# Editing a nanobody against a bacterial nucleotidyl transferase domain

The target is a bacterial polymerase nucleotidyl transferase domain-containing protein.

Target sequence: MDKEKIIKILRDNRPLLARHHVRSLSVFGSVVRGKVGPSSDIDVLVEFEPGAAVGLFEFMRLKRELSELLGMEVDLGTPDALHPALRDDILREAVHVA

Starting nanobody, numbered sequentially like the target: QVQLVESGGGLVQAGGSLRLSCAASGRTISSRPMAWFRQAPGKEREFVAAVLGDDRTKYADSVKGRFTISRDNAKNTVFLQMNSLKPEDTAVYYCAALRYLGSAYSPGGSWYWGQGTQVTVSS

Predicted complex (target, then binder):
Amino acid sequence: MDKEKIIKILRDNRPLLARHHVRSLSVFGSVVRGKVGPSSDIDVLVEFEPGAAVGLFEFMRLKRELSELLGMEVDLGTPDALHPALRDDILREAVHVA
Amino acid sequence: QVQLVESGGGLVQAGGSLRLSCAASGRTISSRPMAWFRQAPGKEREFVAAVLGDDRTKYADSVKGRFTISRDNAKNTVFLQMNSLKPEDTAVYYCAALRYLGSAYSPGGSWYWGQGTQVTVSS
Repeated sequence: MDKEKIIKILRDNRPLLARHHVRSLSVFGSVVRGKVGPSSDIDVLVEFEPGAAVGLFEFMRLKRELSELLGMEVDLGTPDALHPALRDDILREAVHVA
Repeated sequence: QVQLVESGGGLVQAGGSLRLSCAASGRTISSRPMAWFRQAPGKEREFVAAVLGDDRTKYADSVKGRFTISRDNAKNTVFLQMNSLKPEDTAVYYCAALRYLGSAYSPGGSWYWGQGTQVTVSS
């Protein structure tokens, strides 16, 4: 599955993102570099709407639902979980999806 | 799951050099950000160097110009060349592979870690 197909699937499912209070979603890593293989994880960054109280169970449900949508394991994280030394570089390569 | 095994540590005189290796298995590291961290006794683990998925490199200010990180995708191995070593470089050095937290909502951490290799620089 290539980058453009992944982006299209995620964009076609904006109602799911809205139900989880997603403000924005980005992909990076092997997806952006075109190196996705059958055993690859899809690296996804999510930002939630300000004031949304997204707990661990809802976060894990979103991760599972995105994985099901794409048929591949999704590594879901937030930008503030990235190590400070790497955050800007990863965010710079990230491609906005929704 | 990725497994990381460090090697190449040891005792060296100030001004000397060492080359650390980190062999990865279980998954390829070719597009995965990889890093070296270090931990001196009684201190927190601190960032040393990283190589990103696009092979750009980052260094802590304290090691710039002295240390070089590199990656050999064919061997699934990351290296840290350490030159002009100083006593303050003494620490356990850990290889790390970036993983995502399922969230900032759990204590899991953002890295897969190796077991570490001791580097001791005598004055």

The structures and changes in binding described here are all predictions, not measurements.

## The CDR2 and CDR3 loops

If the binder takes on D54Y in CDR2 with G102I and Y105I in CDR3, its engagement with the target will likely stay about the same. Neither this mutant nor the start settles into a reliable pose, so there are no contacts to compare. The start remains the incumbent, the best design so far.

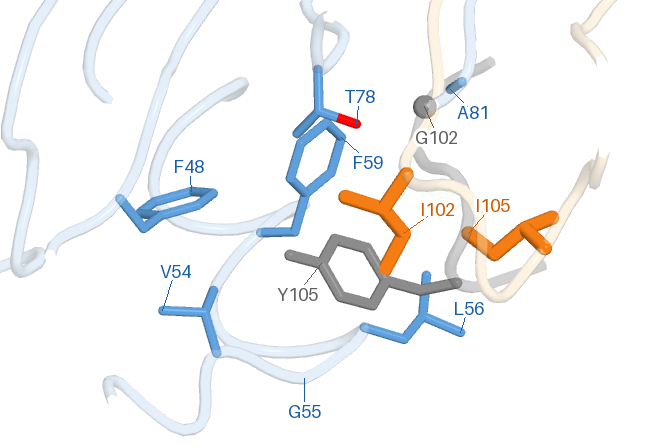
Y105I and G102I near target V54, L56 and F59, with old side chains gray, new ones orange and target residues blue. Dashes in these pictures mark polar contacts in a single prediction; the description keeps to bonds found in a majority of the models.

Within CDR3, Y100F with Y105G leaves predicted affinity essentially unaltered. Removing a hydroxyl from one tyrosine and the whole side chain from another leaves the docking uncertain, and neither edit is kept.

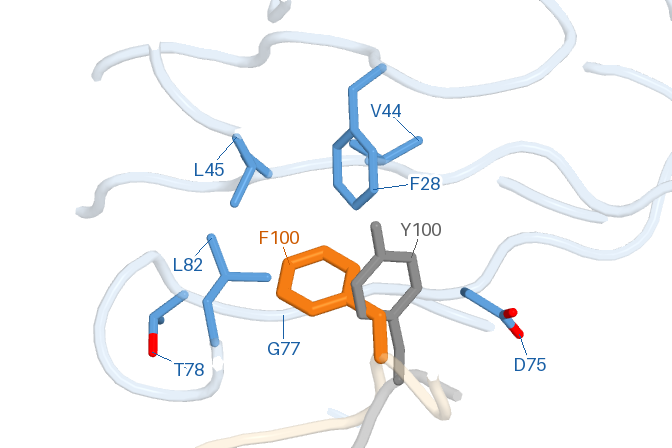
Y100F near target F28, L45 and D75.

The P107E mutant is expected to bind about as strongly as the incumbent. A flexible acid replaces a rigid CDR3 proline, but no clear binding mode emerges, and proline stays.

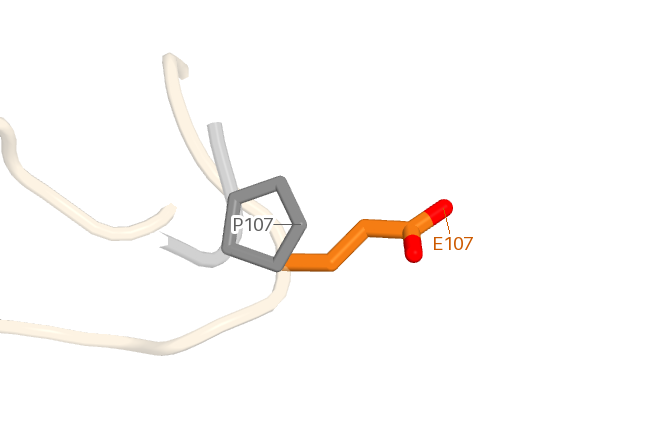
P107E, with no target residue close enough to draw.

Per the model, L98D in CDR3 probably lowers affinity, and it is dropped. Trading a hydrophobic side chain for a charge can be costly wherever it gets buried, though without a dependable pose that is only a guess.

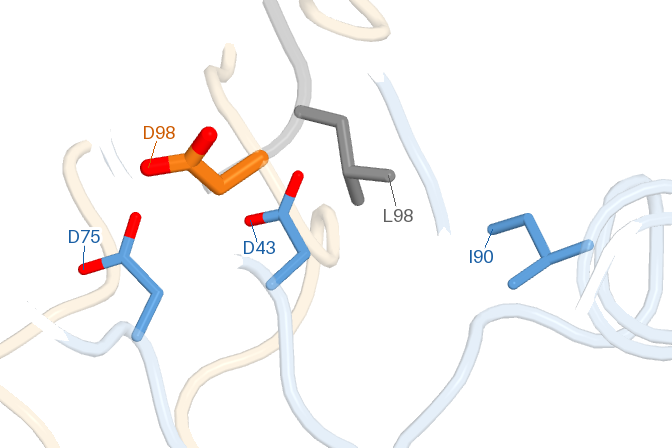
L98D near target D43, D75 and I90.

Under G53S, predicted affinity holds steady. Serine restricts the CDR2 backbone more than glycine does, but the binder's placement is still unresolved and the edit is set aside.

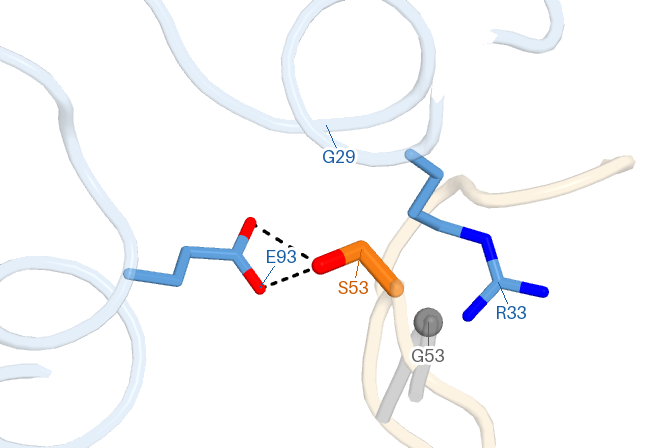
G53S near target G29, R33 and E93.

Judged against the incumbent, D54K brings no real change in computed binding. Reversing this CDR2 charge does not settle the pose either, so the start stands.

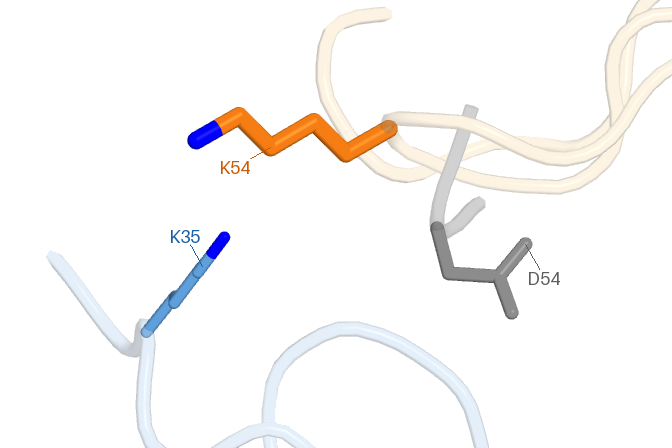
D54K near target K35, with the old binder laid onto the new pose.

If the binder takes on G53A, D54S and Y100L together, its engagement will likely be enhanced. A well-defined pose appears. In CDR2, A53 rests against target G29 and hydrogen-bonds through its backbone to target R33, while S54 hydrogen-bonds to target E93. In CDR3, L100 lies against target F28 and the strand residues D43, L45, D75, L76 and G77.

Serine plausibly suits a neighboring glutamate better than a like-charged aspartate does, and leucine may fit the strands better than a ring. No mutant separates these effects, and all three edits pass into the new incumbent.

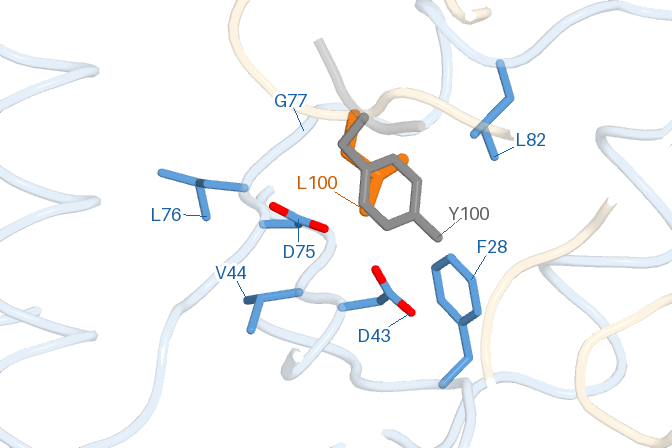
Y100L near target F28, D43, D75 and L76.

Combining T28Y in CDR1 with A53G and R56N in CDR2 decreases predicted affinity, and the pose becomes uncertain again. Binder T28 had no lasting contact, and binder R56 sat near the like charge of target R92. Giving up A53, which touched target G29 and R33, is a plausible cause, but the added tyrosine or asparagine could also be responsible. None is kept.

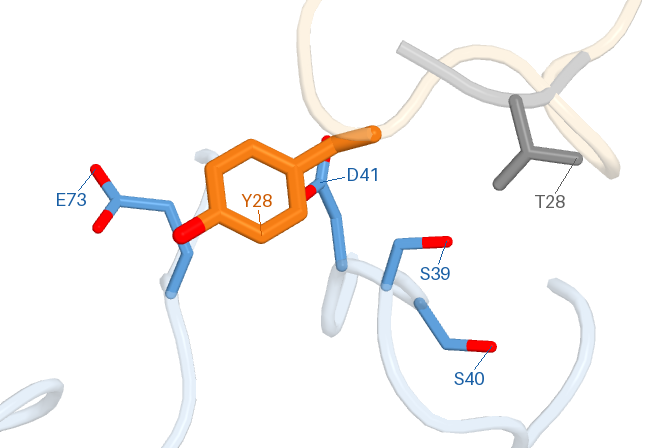
T28Y near target S39, S40, D41 and E73, with the mutant laid onto the earlier design's pose.

## The target's hydrophobic patches

The G102F mutant is predicted to bind more strongly than the incumbent. Glycine at this CDR3 position only grazed target F59 and L76, whereas phenylalanine nestles against target V54, G55, L56 and F59. The ring seems to cover a greasy patch that glycine could not fill. Isoleucine made no evident difference here earlier, but that was alongside other edits and without a settled pose.

Binder L101 also gains a backbone-to-backbone hydrogen bond with target T78, and binder R56 moves clear of target R92. Binder Y105 gives up its hydrogen bond to target V54 and its packing on G55. This mutant becomes the incumbent.

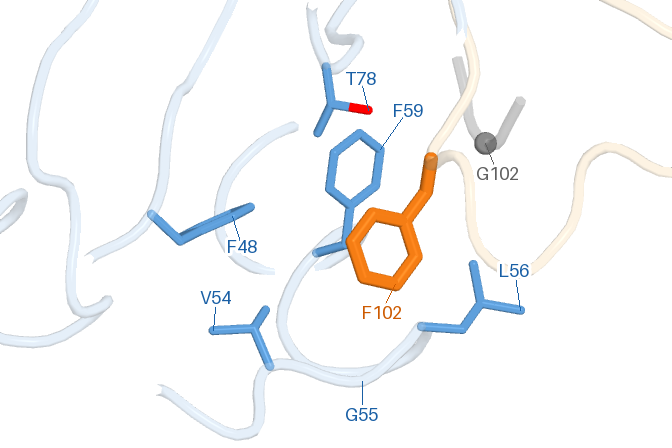
G102F near target V54, G55, L56 and F59.

Per the model, P33V in CDR1 probably does not alter affinity. Proline touched target F28, and valine touches target I90 instead. Binder K58 gains contact with target L86, while binder L52 and L98 lose theirs with target L86 and I90, respectively. The salt bridge from binder R27 to target D75 also goes. The exchanges appear to balance, and proline stays.

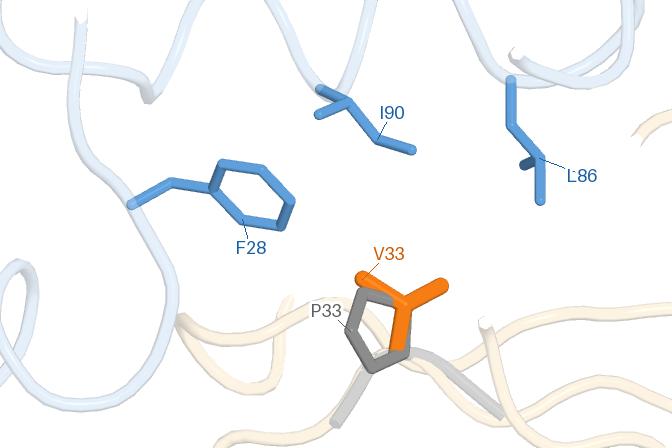
P33V near target F28, L86 and I90.

Under S110L in CDR3, computed affinity goes down. Serine brushed target A81 and H83, and the larger leucine only brushes A81. Binder L98 also leaves target I90, and the backbone bond between binder L101 and target T78 is lost. The extra bulk may displace the loop without finding a pocket, so serine is retained.

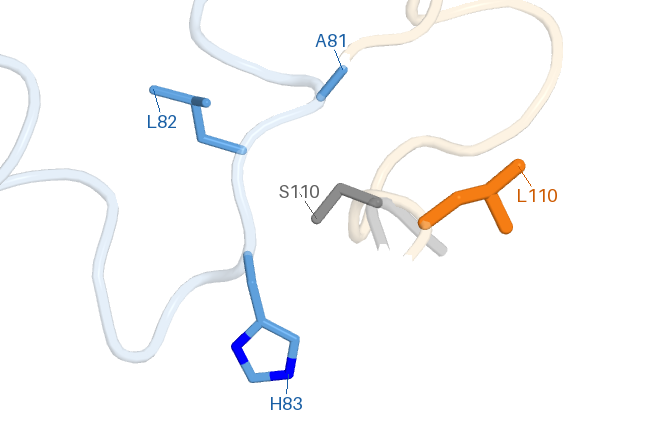
S110L near target A81, L82 and H83.

Judged against the incumbent, L52M in CDR2 gives diminished predicted binding. Both side chains touch target L86 and D89, but methionine trades target E93 for I90. Binder R56 again approaches target R92, a repulsion that may contribute. New contacts from binder T28 to target S40, and a salt bridge from binder R32 to target D43, apparently do not compensate. Leucine stays.

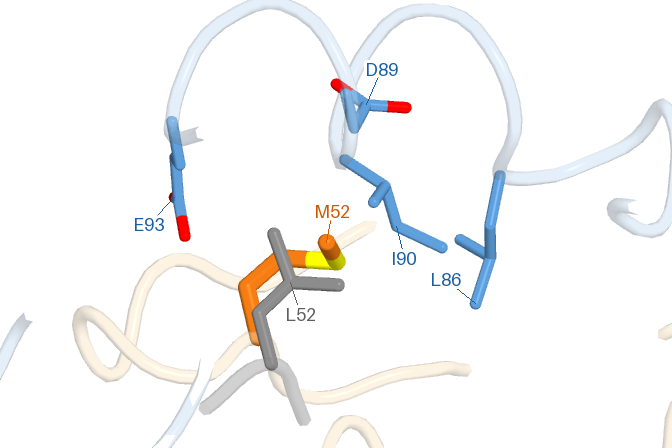
L52M near target L86, D89, I90 and E93.

If the binder takes on L52F and F102Y, its engagement will likely be impaired. Like methionine, F52 swaps target E93 for I90. Binder R56 is again near target R92, although it now also forms a salt bridge with target D89.

Y102 keeps target V54 and F59, adds F48 and T78, and hydrogen-bonds to the V54 backbone, but leaves G55 and L56. The echo of L52M makes position 52 a suspect, though the tyrosine's share is unknown. Both edits are dropped.

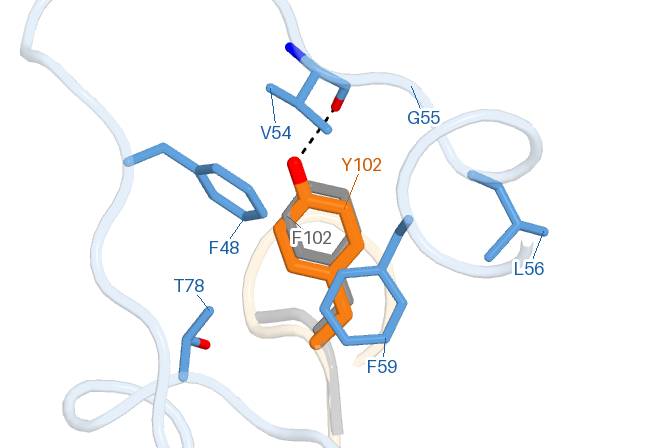
F102Y near target F48, V54, L56, F59 and T78.

## Along CDR3 and across to CDR1

Within CDR3, L101G with W111F increases predicted affinity. G101 keeps the backbone bond to target T78, which needs no side chain, and F111 covers target H83 and L86 as tryptophan did. Binder L52 loses contact with target L86, and binder A53 with target G29.

These contacts do not explain the gain. Smaller residues may let the loop sit more comfortably, but neither edit is tested alone. Both join the incumbent.

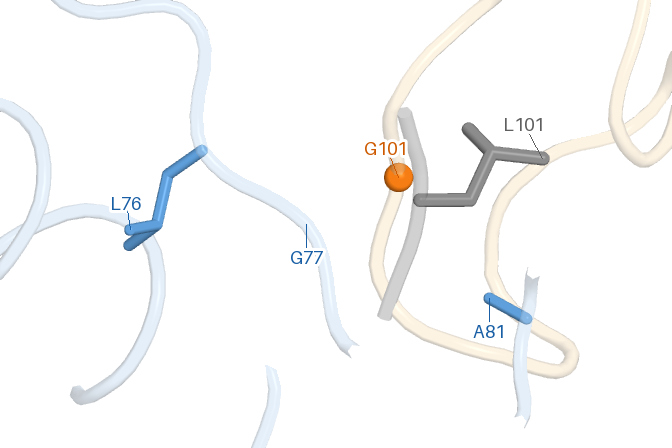
L101G near target L76, G77 and A81.

On this background, the P33V mutant is expected to bind about as strongly as the incumbent. Proline now touches both target F28 and I90, and valine keeps only I90. Binder S103 gains contact with target D80 and A81, while binder S110 loses its hydrogen bond to the target A81 backbone and its packing on H83. It looks like another even trade, and proline stays.

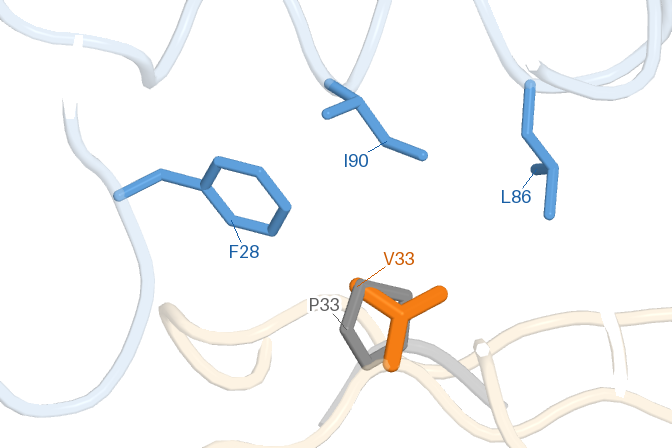
P33V near target F28, L86 and I90.

Per the model, A104S probably leaves affinity where it is. Neither side chain at this CDR3 position makes lasting contact with the target, so the hydroxyl presumably has nothing to grip. It is not adopted.

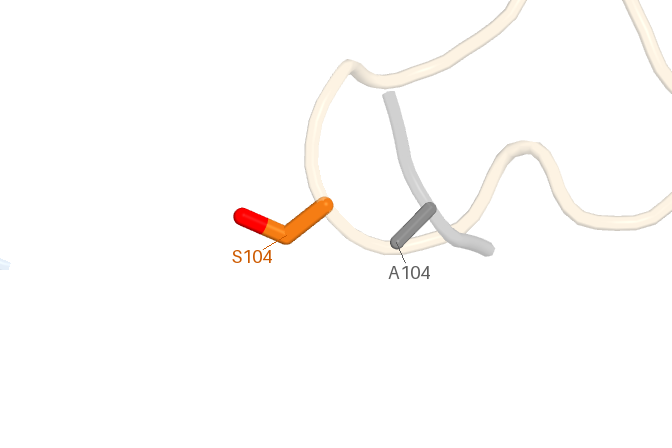
A104S, with no target residue close enough to draw.

Under T28S and P107E, computed affinity holds steady. Neither binder position engages the target consistently, before or after. Binder F102 gains a backbone hydrogen bond to target T78 with no evident benefit, and the incumbent stands.

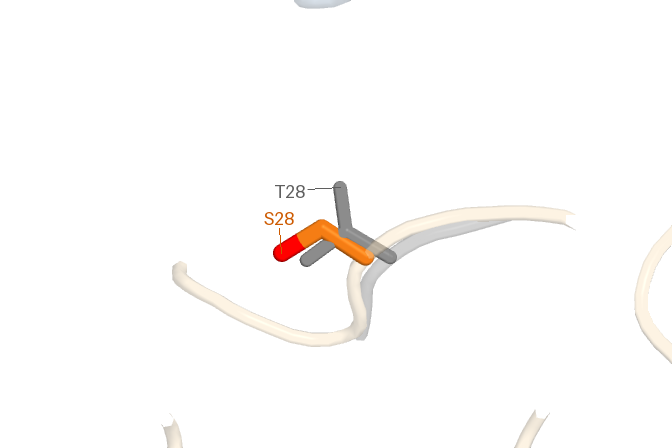
T28S, with no target residue close enough to draw.

Judged against the incumbent, L100Y with Y105F greatly diminishes predicted binding. F105 touches target L56 just as tyrosine did. Y100 keeps target F28, D43 and D75 and adds a hydrogen bond to D43, but shifts from L76 to L82. Binder A53 regains target G29, while framework residue F47 loses target L86.

A ring at 100 may be too bulky for this seat, consistent with leucine's presence in the first well-defined pose. Y105F is never tested alone, however, so the blame is uncertain. Neither edit is kept.

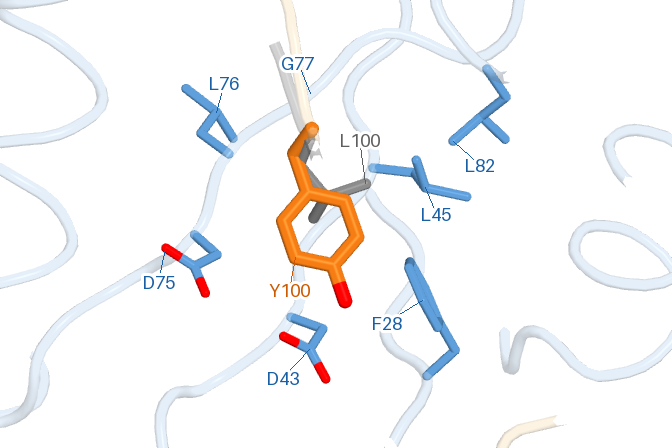
L100Y near target F28, D43, D75, L76 and L82.

## What this target wants

The best design overall carries G53A, D54S, Y100L, L101G, G102F and W111F. It has a well-defined modelled interface and is predicted to bind far better than the start.

Its sequence: QVQLVESGGGLVQAGGSLRLSCAASGRTISSRPMAWFRQAPGKEREFVAAVLASDRTKYADSVKGRFTISRDNAKNTVFLQMNSLKPEDTAVYYCAALRLGFSAYSPGGSFYWGQGTQVTVSS

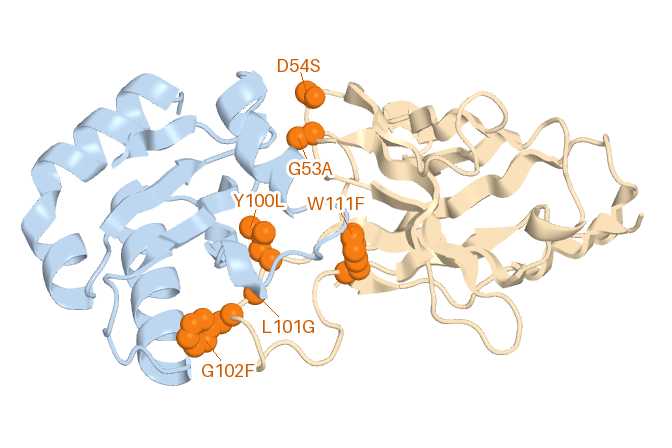
The whole final complex, with the target pale blue, the binder pale orange and side chains that differ from the start as orange spheres.

The predictions favor a CDR3 that lays hydrophobic side chains across the target. The clearest single gain is phenylalanine at binder 102, on the target's V54–L56 stretch and F59. Leucine is favored at 100, against target F28 and the strands, with L98 on target F28 and I90. Glycine at 101 bonds to the target T78 backbone and is favored jointly with phenylalanine at 111, on target H83 and L86. A small serine suits 110, beside the target's A81–H83 stretch.

In CDR2, the predictions favor leucine at 52 against target D89 and E93, followed by alanine at 53 and a serine at 54 that hydrogen-bonds to E93. Binder R27 pairs with target D41 and D75, and binder K58 with target D89. Framework residues F37 and F47 add packing around target H83, A85 and L86, though these four binder positions are never edited.

The predictions argue against aspartate at binder 98, leucine at 110 and methionine at 52. Less certainly, they discourage aromatic rings at 52 and 100, and poses that bring binder R56 near target R92. The edits tried at binder 33, 104 and 107 make little computed difference, and an added hydrogen bond or salt bridge does not by itself mean better predicted binding.